# Tuning a minibinder against a Puniceispirillum phosphatase

The surface this binder covers on a protein-tyrosine-phosphatase from Puniceispirillum is made mostly of loops, bordered by a few helical residues. It offers exposed backbone groups for hydrogen bonding, some hydrophobic side chains and a scattering of charges.

The target sequence: MSIDKPFWNRLDIASLDGADKTGNLGAVLLASCPGLRAHSTATDSDIKDDVERLAAAGADFVLSLIEADDRTRLGVTALDDMIAAVGLENASFPIRDHGVPPKEQTTELEQLLDGVEARIRNGKTIVIHCQAGLGRTGMIAGILLRRFGIDGETAIKTIRQIRLGSIETSAQEDFVKGWG

The starting design, a helical minibinder of 94 residues: SAEELIEEILEVKAELGVDSEELEELVDELFDMLEEYLKENDASKYRIEALREFREDFRDELPEIIVEIIEAFGGKLSPKELVAEIMAAYQAAQ

A model of the two together, with the target as the first chain:
């Protein structure tokens, strides 16, 4: 695969029919985990390079969905430091691979998404990533689209058109459809 | 196992070439295994159908594409990683 290709796809909420377009809408980047390379764990140099590519693409904020065990396994324990070093903000909301947020975390997730939504309405570009950028990333992006007024079926379809293979499990589909 | 099948694919490619009937059969077996992997992991119908569509759309090129992906990973990738790379390749071709 070409190293020059973005490891993300761009979702412009402002371009979506039916979306609540209040504010000066920024964008969402649906991404795999920064620093990942074929057949190796990430190095600090790889993480730095990928975070700089996100910044150059206009990113302002990174939402990480990987768990602590994932960070160790993937070699990205320096990720938060590298994000901060290029001047980007970040937050973490760990979700089990192939899973959905537990019910007990609903309030925390709603509060996080309030902040993400406010940033988007203020012209900020938000990165959402997990490992591959498909399952957990697609699910959370789908919920975000729901908050902008797009129904669950349309949200799933839109995200799959932007990043093919997104929203990996039936449980993740149901989570997006049943949100709210 | 996925690990054993990937290793066999690389060996057959090295011995008989990417155009061999033997490699074509192993790649077909790999796709059968990937479908079962998705079913066992509660994959949505959408994901299973997308894999099948890729398999059909690129039938003549499958051995070359799959070998290229496997070689990029040094022969060490999980079914999850392989499916993700296939989805990325399919997206790029659209």
């Amino acid at each position: 695969m070409s190293i020059d290709k973005p490891f993300w796809n761009r979702l412009d909420i402002a371009s979506l029919d039916g979306a609540d377009k209040t504010g000066n809408l920024g964008a969402v980047l649906l991404a795999s985990c920064p620093g990942l390379r074929a057949h190796s764990t990430a190095t600090d140099s790889d993480i730095k390079d990928d975070v700089e590519r996100l910044a150059a693409a206009g990113a302002d904020f990174v939402l990480s969905l990987i768990e602590a065990d994932d960070r160790t396994r993937l070699g990205v324990t320096a990720l938060d430091d590298m994000i901060a070093a290029v001047g980007l903000e970040n937050a973490s909301f760990p979700i089990r691979d192939h899973g959905v947020p537990p019910k007990e975390q609903t309030t925390e997730l709603e509060q996080l998404l309030d902040g993400v939504e406010a940033r988007i309405r203020n012209g900020k570009t938000i990165v959402i990533h997990c490992q591959a950028g498909l399952g957990r990333t697609g699910m959370i992006a789908g919920i975000l689209l729901r908050r902008f007024g797009i129904d669950g079926e349309t949200a799933i379809k839109t995200i799959r058109q932007i990043r093919l293979g997104s929203i990996e499990t039936s449980a993740q589909e149901d989570f997006v459809k049943g949100w709210g | 196992s996925a690990e054993e099948l990937i290793e066999e694919i690389l060996e057959v490619k090295a011995e008989l070439g990417v155009d061999s009937e033997e490699l074509e059969e192993l790649v077909d077996e790999l796709f059968d295994m990937l479908e079962e992997y998705l079913k066992e992991n509660d994959a949505s119908k959408y994901r299973i159908e997308a894999l099948r569509e890729f398999r059909e759309d690129f039938r003549d090129e499958l051995p070359e594409i799959i070998v290229e992906i496997i070689e990029a990973f040094g022969g060490k990738l999980s079914p999850k990683e392989l499916v993700a790379e296939i989805m990325a390749a399919y997206q790029a071709a659209q």

A script picks the swaps, and each candidate is built from and compared with the incumbent, the best design so far. Every structure and outcome here comes from computation, with nothing measured at the bench. Swaps always name binder residues.

## 1. Tyr37Gln/Asp42Glu

Once Tyr37Gln/Asp42Glu is made, the binder is predicted to grip the target more loosely than the incumbent does. Binder Tyr37, in helix 2, only grazes target His98, while loop residue Asp42 shares a backbone-to-backbone hydrogen bond with target Ser170. Glutamate could in principle keep that bond, but the candidate has no reliable pose to show what changes.

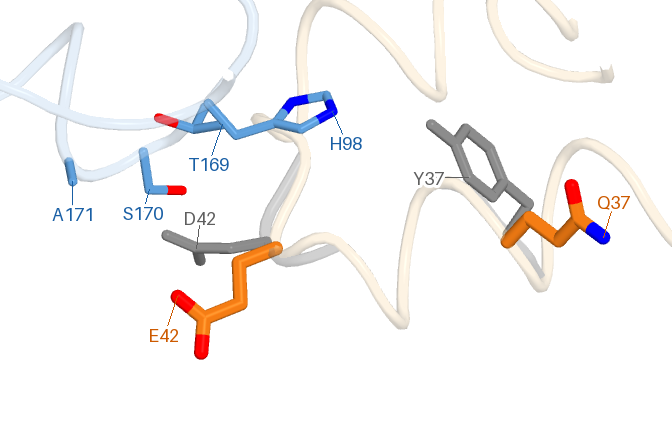
Asp42Glu and Tyr37Gln near target His98 and Ser170, with old side chains gray, new ones orange and target residues blue. Dashes in these pictures mark polar contacts in a single prediction; the text counts only contacts that most of the models share.

## 2. Tyr46Ile/Ala84Thr

The predicted effect of Tyr46Ile/Ala84Thr on binding is strongly unfavorable. In helix 3, Tyr46 lies against target Arg160 and Gly165 and hydrogen-bonds to the latter's backbone. Ala84, in helix 4, just brushes target Ala132 and Leu134. The candidate cannot be placed with confidence, but losing tyrosine's ring and hydroxyl seems the likelier cause.

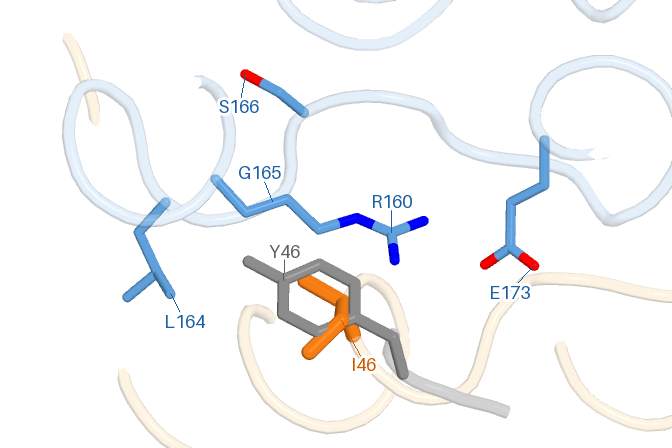
Tyr46Ile beside target Arg160 and Gly165.

## 3. Glu85Asp/Gln91Trp

Evaluated computationally, Glu85Asp/Gln91Trp hurts binding badly. Both positions are in helix 4, where Glu85 has no lasting target contact and Gln91 rests on target Leu164 and bonds to its backbone. A bulky indole may be unable to stand in for that slim amide, though no dependable pose confirms it.

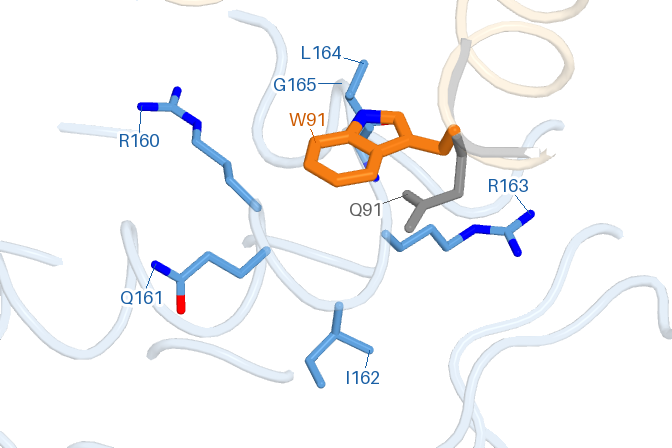
Gln91Trp laid onto the incumbent's pose, near target Ile162, Arg163 and Leu164.

## 4. Lys80Asn/Ala89Leu

Introduced into this binder, Lys80Asn/Ala89Leu is a major setback for predicted binding. Lys80, in helix 4, forms a salt bridge with target Asp97 despite the like charge of target Arg136 nearby. Ala89 hardly reaches target Met1. The new geometry is uncertain, but a short, neutral asparagine cannot supply that bridge.

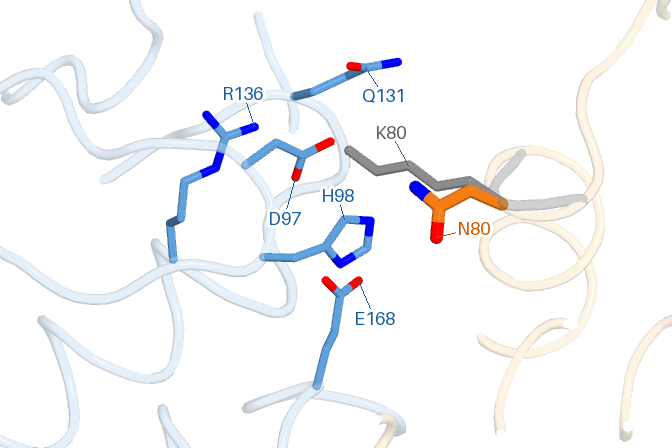
Lys80Asn with target Asp97, Gln131 and Arg136.

## 5. Tyr46Thr/Arg47Ser

With Tyr46Thr/Arg47Ser, the binder is expected to hold the target far more loosely than the incumbent does. The tyrosine ring goes, along with its helix 3 neighbor Arg47, which bonds to the backbone of target Gly165 and forms a salt bridge with target Glu168. No trustworthy pose emerges, and this pair alone cannot divide the blame.

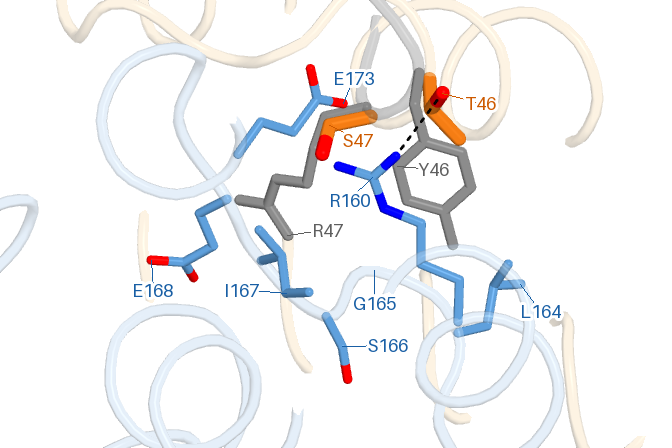
Tyr46Thr and Arg47Ser facing target Arg160, Gly165 and Glu168.

## 6. Ala43Ser/Glu81Lys/Gln91Val

For Ala43Ser/Glu81Lys/Gln91Val, the computed effect on binding is highly unfavorable. Loop residue Ala43 skims target residues 168 to 170, and Glu81 in helix 4 skims target Gln131. Valine cannot reproduce Gln91's hydrogen bond to target Leu164, a plausible cost, although three swaps and an unresolved pose leave the cause open.

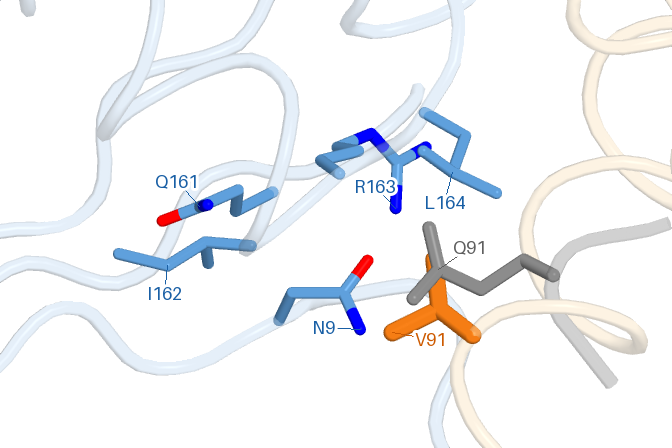
Gln91Val next to target Arg163 and Leu164.

## 7. Asp42Gly/Phe73His

When binding is modelled for Asp42Gly/Phe73His, the pair helps greatly. Gly42 keeps the backbone bond to target Ser170, and His73 in helix 3 sits against target Ala38, as phenylalanine does.

The gains appear elsewhere. Binder Asn41 now leans on target His98, Ser44 adds a hydrogen bond to the backbone of target Glu168, and Lys80 meets target Gln131. Glycine's backbone freedom may let the loop settle closer, but neither swap is tested alone. Both carry forward in the new incumbent.

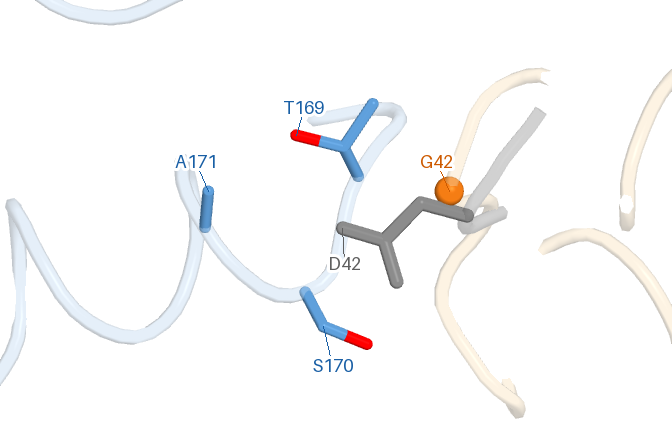
Asp42Gly alongside target Thr169, Ser170 and Ala171.

## 8. Lys80His/Glu81Asp

In this new background, Lys80His/Glu81Asp is a large setback for predicted binding. Lys80 lies against target Asp97 and Gln131, whereas Glu81 makes only glancing contact with the latter. Histidine is shorter than lysine and mostly uncharged, so the salt bridge to Asp97 is probably lost, though the candidate's placement is unreliable.

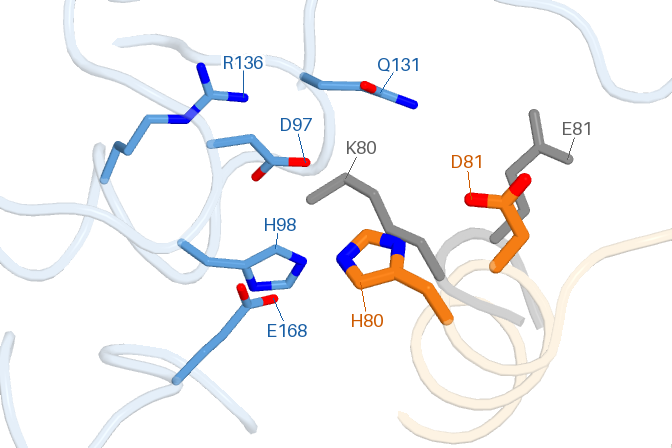
Lys80His and Glu81Asp near target Asp97 and Gln131.

## 9. Val18Leu/Arg47Ser/Glu81Asp

Once Val18Leu/Arg47Ser/Glu81Asp is made, the binder is predicted to grip far more tightly than the incumbent does. Ser47 gives up arginine's salt bridge and its contacts with target Gly165, bonding instead to the backbone of target Glu168. Asp81 turns a marginal touch into a hydrogen bond with target Gln131. Loop position 18 has no steady target contact before or after.

Short polar side chains seem to suit both interface sites, though no swap earns sole credit. Ser47 and Asp81 also appear in candidates 5 and 8, which points suspicion there toward Tyr46Thr and Lys80His. This candidate becomes the incumbent, with all three swaps retained.

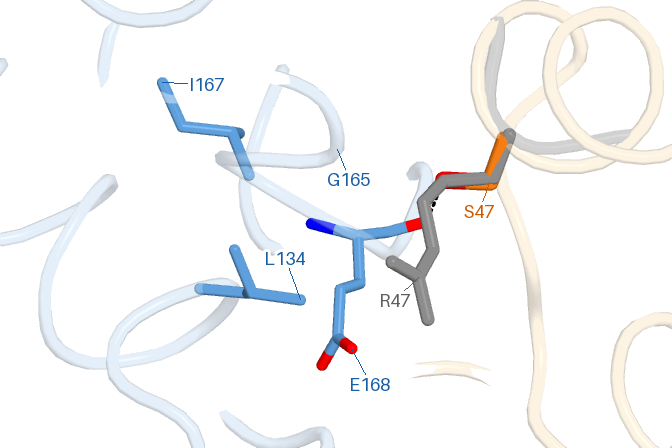
Arg47Ser with target Gly165, Ile167 and Glu168.

## 10. Ala43Arg/Ser47Lys/Ala72Gln

The modelled effect of Ala43Arg/Ser47Lys/Ala72Gln on binding is sharply unfavorable. Three small residues grow long: Ala43 beside target Thr169, Ser47 at the backbone of target Glu168, and Ala72 in helix 3, whose backbone bonds to target His39. Crowding is a reasonable guess, with no firm pose to check it against.

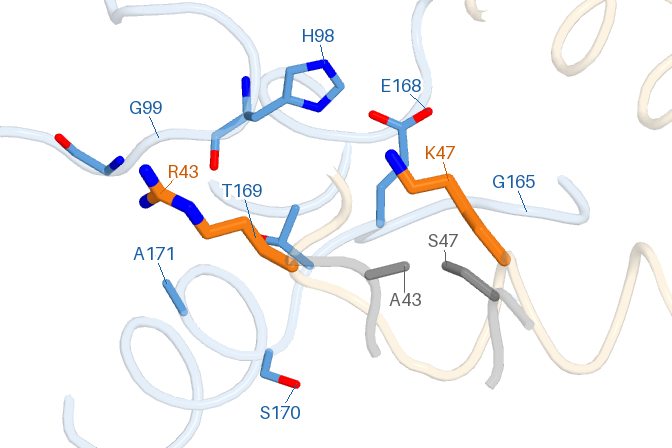
Ala43Arg and Ser47Lys overlaid on the incumbent's pose, near target His98, Glu168 and Ser170.

## 11. Ser47Lys/Ala72Pro

On evaluation, Ser47Lys/Ala72Pro severely hurts predicted binding. Lysine removes the serine hydroxyl that suits target Glu168's backbone, and proline may distort helix 3 where it bonds to target His39. Either could explain why the candidate finds no convincing position on the target.

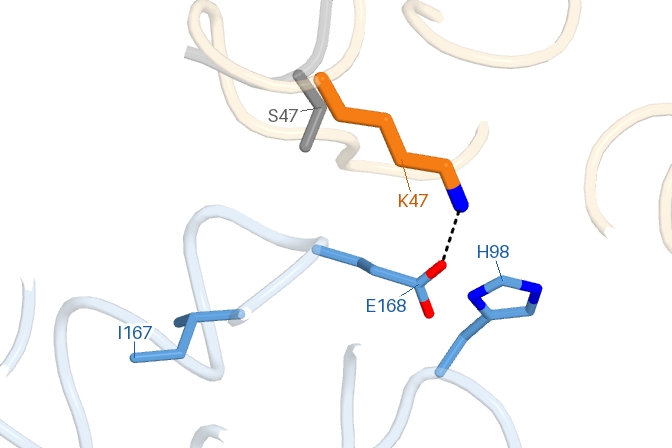
Ser47Lys beside target His98, Ile167 and Glu168.

## 12. Gly42Met/Tyr46Phe/Ala72Ile

Brought into the incumbent, Gly42Met/Tyr46Phe/Ala72Ile is a serious setback for modelled binding. Methionine limits the loop's freedom at target Ser170, phenylalanine lacks the hydroxyl for target Gly165, and isoleucine adds bulk near target His39. The pose is too uncertain to separate these possible costs.

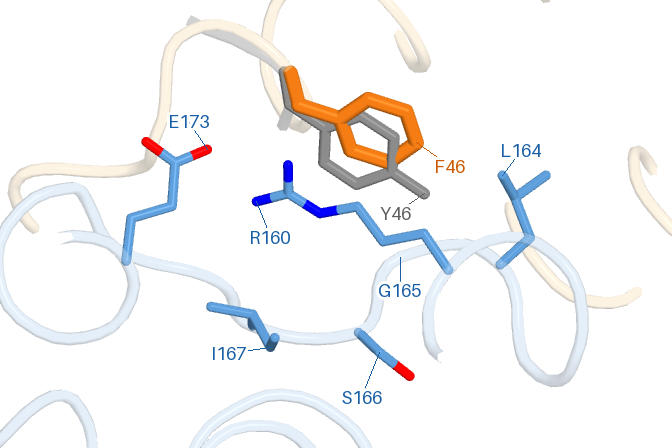
Tyr46Phe near target Arg160, Leu164 and Gly165.

## 13. Ala43Pro/Ser44Gly

After Ala43Pro/Ser44Gly, the binder's predicted grip is much looser than the incumbent's. Ala43 makes little contact, but Ser44 bonds twice to the backbone of target Glu168 and nestles against target Thr169 and Glu173. Glycine drops the hydroxyl, and both swaps could reshape the loop, although no reliable structure shows how.

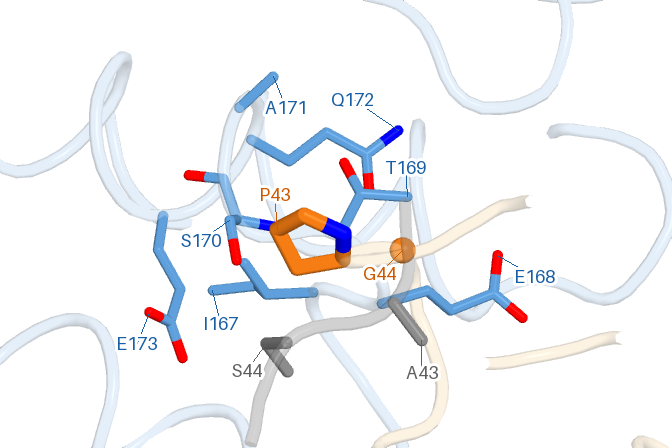
Ser44Gly and Ala43Pro laid onto the incumbent's pose, by target Glu168, Thr169 and Glu173.

## 14. Tyr46Phe/Glu71Ala/Gln94Asp

Tyr46Phe/Glu71Ala/Gln94Asp has a strongly unfavorable computed effect on binding. Phe46 still touches target Arg160 and now meets Leu164, but loses both the packing and the hydrogen bond at target Gly165. Position 71 in helix 3 has no steady contact either way, and terminal position 94 loses only a faint touch on target Leu164.

Other contacts shift too: binder Ser44 bonds to target Arg160, Lys80 pairs with target Glu168, and Met87 leaves target Leu134. The missing hydroxyl is the likeliest trigger, though it is not isolated, and the new contacts evidently do not compensate.

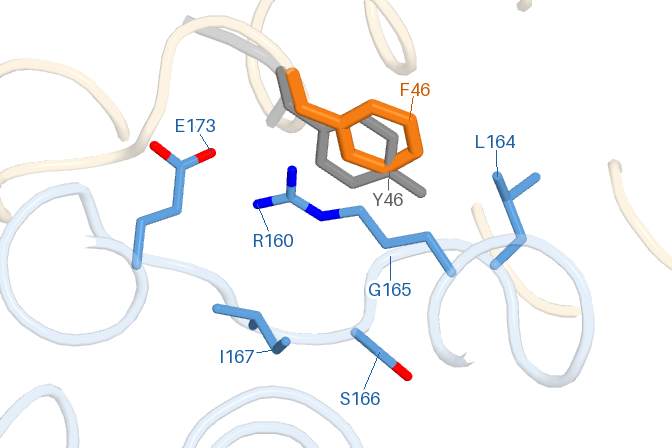
Tyr46Phe among target Arg160, Leu164, Gly165 and Glu173.

## 15. Ser44Phe/Ala72Glu

In the binding prediction, Ser44Phe/Ala72Glu does substantial harm. A large ring replaces the small hydroxyl-bearing side chain at target Glu168's backbone, while a charge arrives near target His39. Phenylalanine probably fits poorly in serine's place, but the new contacts cannot be read with confidence.

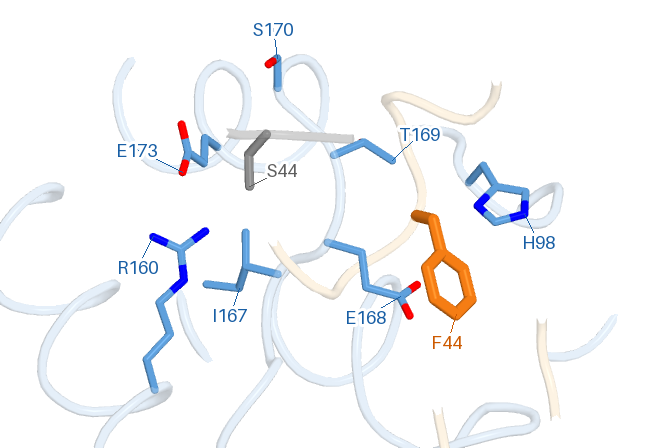
Ser44Phe superimposed on the incumbent's pose, with target Glu168, Thr169 and Glu173.

## 16. Tyr46Lys/Glu68Met/Glu85Ser

Introduced together, Tyr46Lys/Glu68Met/Glu85Ser is a major setback for expected binding. Glu68 in helix 3 has no stable target partner, and Glu85 scarcely meets target Met1. That makes Lys46 the main suspect, even without a credible pose: it removes the ring and could put a positive charge beside target Arg160.

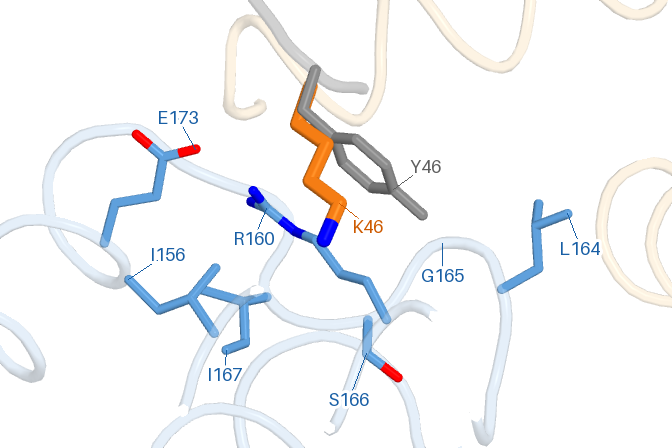
Tyr46Lys placed on the incumbent's pose, near target Arg160, Gly165 and Glu173.

## 17. Tyr46Arg/Ala72Leu/Lys80Arg

With Tyr46Arg/Ala72Leu/Lys80Arg in place, the binder is predicted to hold on far more loosely than the incumbent. Arg80 retains the charge that pairs with target Asp97, but the tyrosine at target Gly165 is gone and position 72 grows beside target His39. With the pose unresolved, this says little about arginine at position 80 by itself.

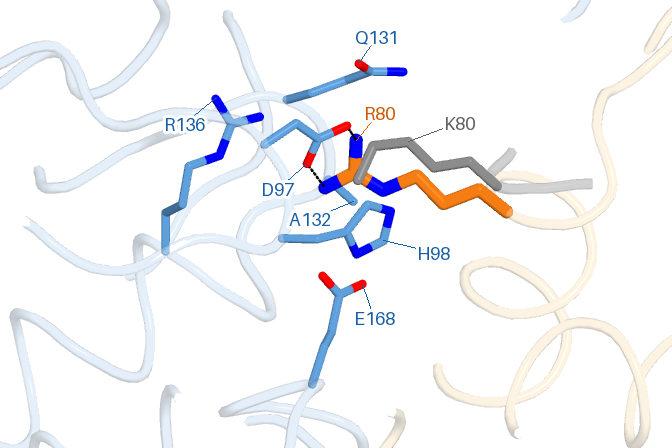
Lys80Arg with target Asp97, Gln131 and Arg136.

## 18. Gly74Thr/Lys80Leu

The predicted effect of Gly74Thr/Lys80Leu on binding is very unfavorable. Leu80 rests on target His98, giving up the salt bridge to target Asp97 and the packing against Gln131. Loop position 74 loses its slight touch on target His39. Binder Tyr37 and Asn41 also lose target His98, and Met87 loses target Leu164, suggesting that the disturbance spreads across the interface.

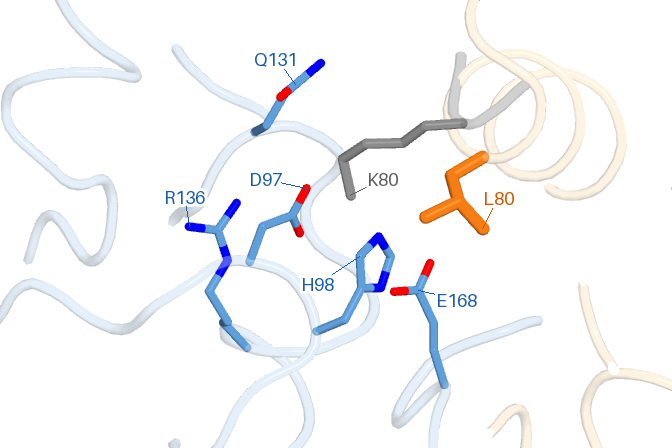
Lys80Leu near target Asp97, His98 and Gln131.

## What this target wants from a binder

The best design is candidate 9, which carries Val18Leu/Asp42Gly/Arg47Ser/Phe73His/Glu81Asp. Its interface is confidently modelled, and it is predicted to bind far better than the starting design.

Its sequence: SAEELIEEILEVKAELGLDSEELEELVDELFDMLEEYLKENGASKYSIEALREFREDFRDELPEIIVEIIEAHGGKLSPKDLVAEIMAAYQAAQ

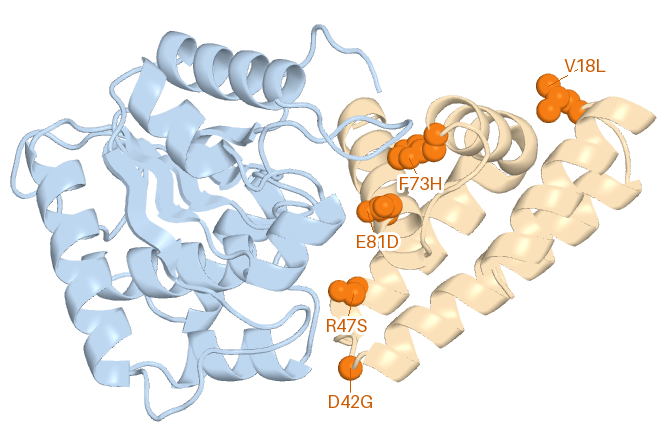
The whole final complex, with the target pale blue, the binder pale orange and side chains that differ from the start as orange spheres.

The predictions favor a binder that hydrogen-bonds to the target's exposed backbone from Ile162 to Ser170. Binder Gly42, Ser44, Tyr46, Ser47 and Gln91 do this job. That suggests small residues at 42, 44 and 47, a ring with a hydroxyl at 46, and an amide at 91. Binder Met87 and Tyr90 add hydrophobic cover for target Leu164, though neither is varied.

Elsewhere, the favored arrangement has lysine at 80 for target Asp97 and a short aspartate at 81 for target Gln131. Binder Tyr37 and Asn41 meet target His98, while Ala72 and His73 engage target His39 and Ala38.

The predictions discourage replacing Tyr46, Lys80 or Gln91, adding bulk at 42 to 44 or 72, and putting lysine at 47. Because every candidate combines swaps, these preferences are inferences, and a swap found in a losing candidate can still belong in a better design.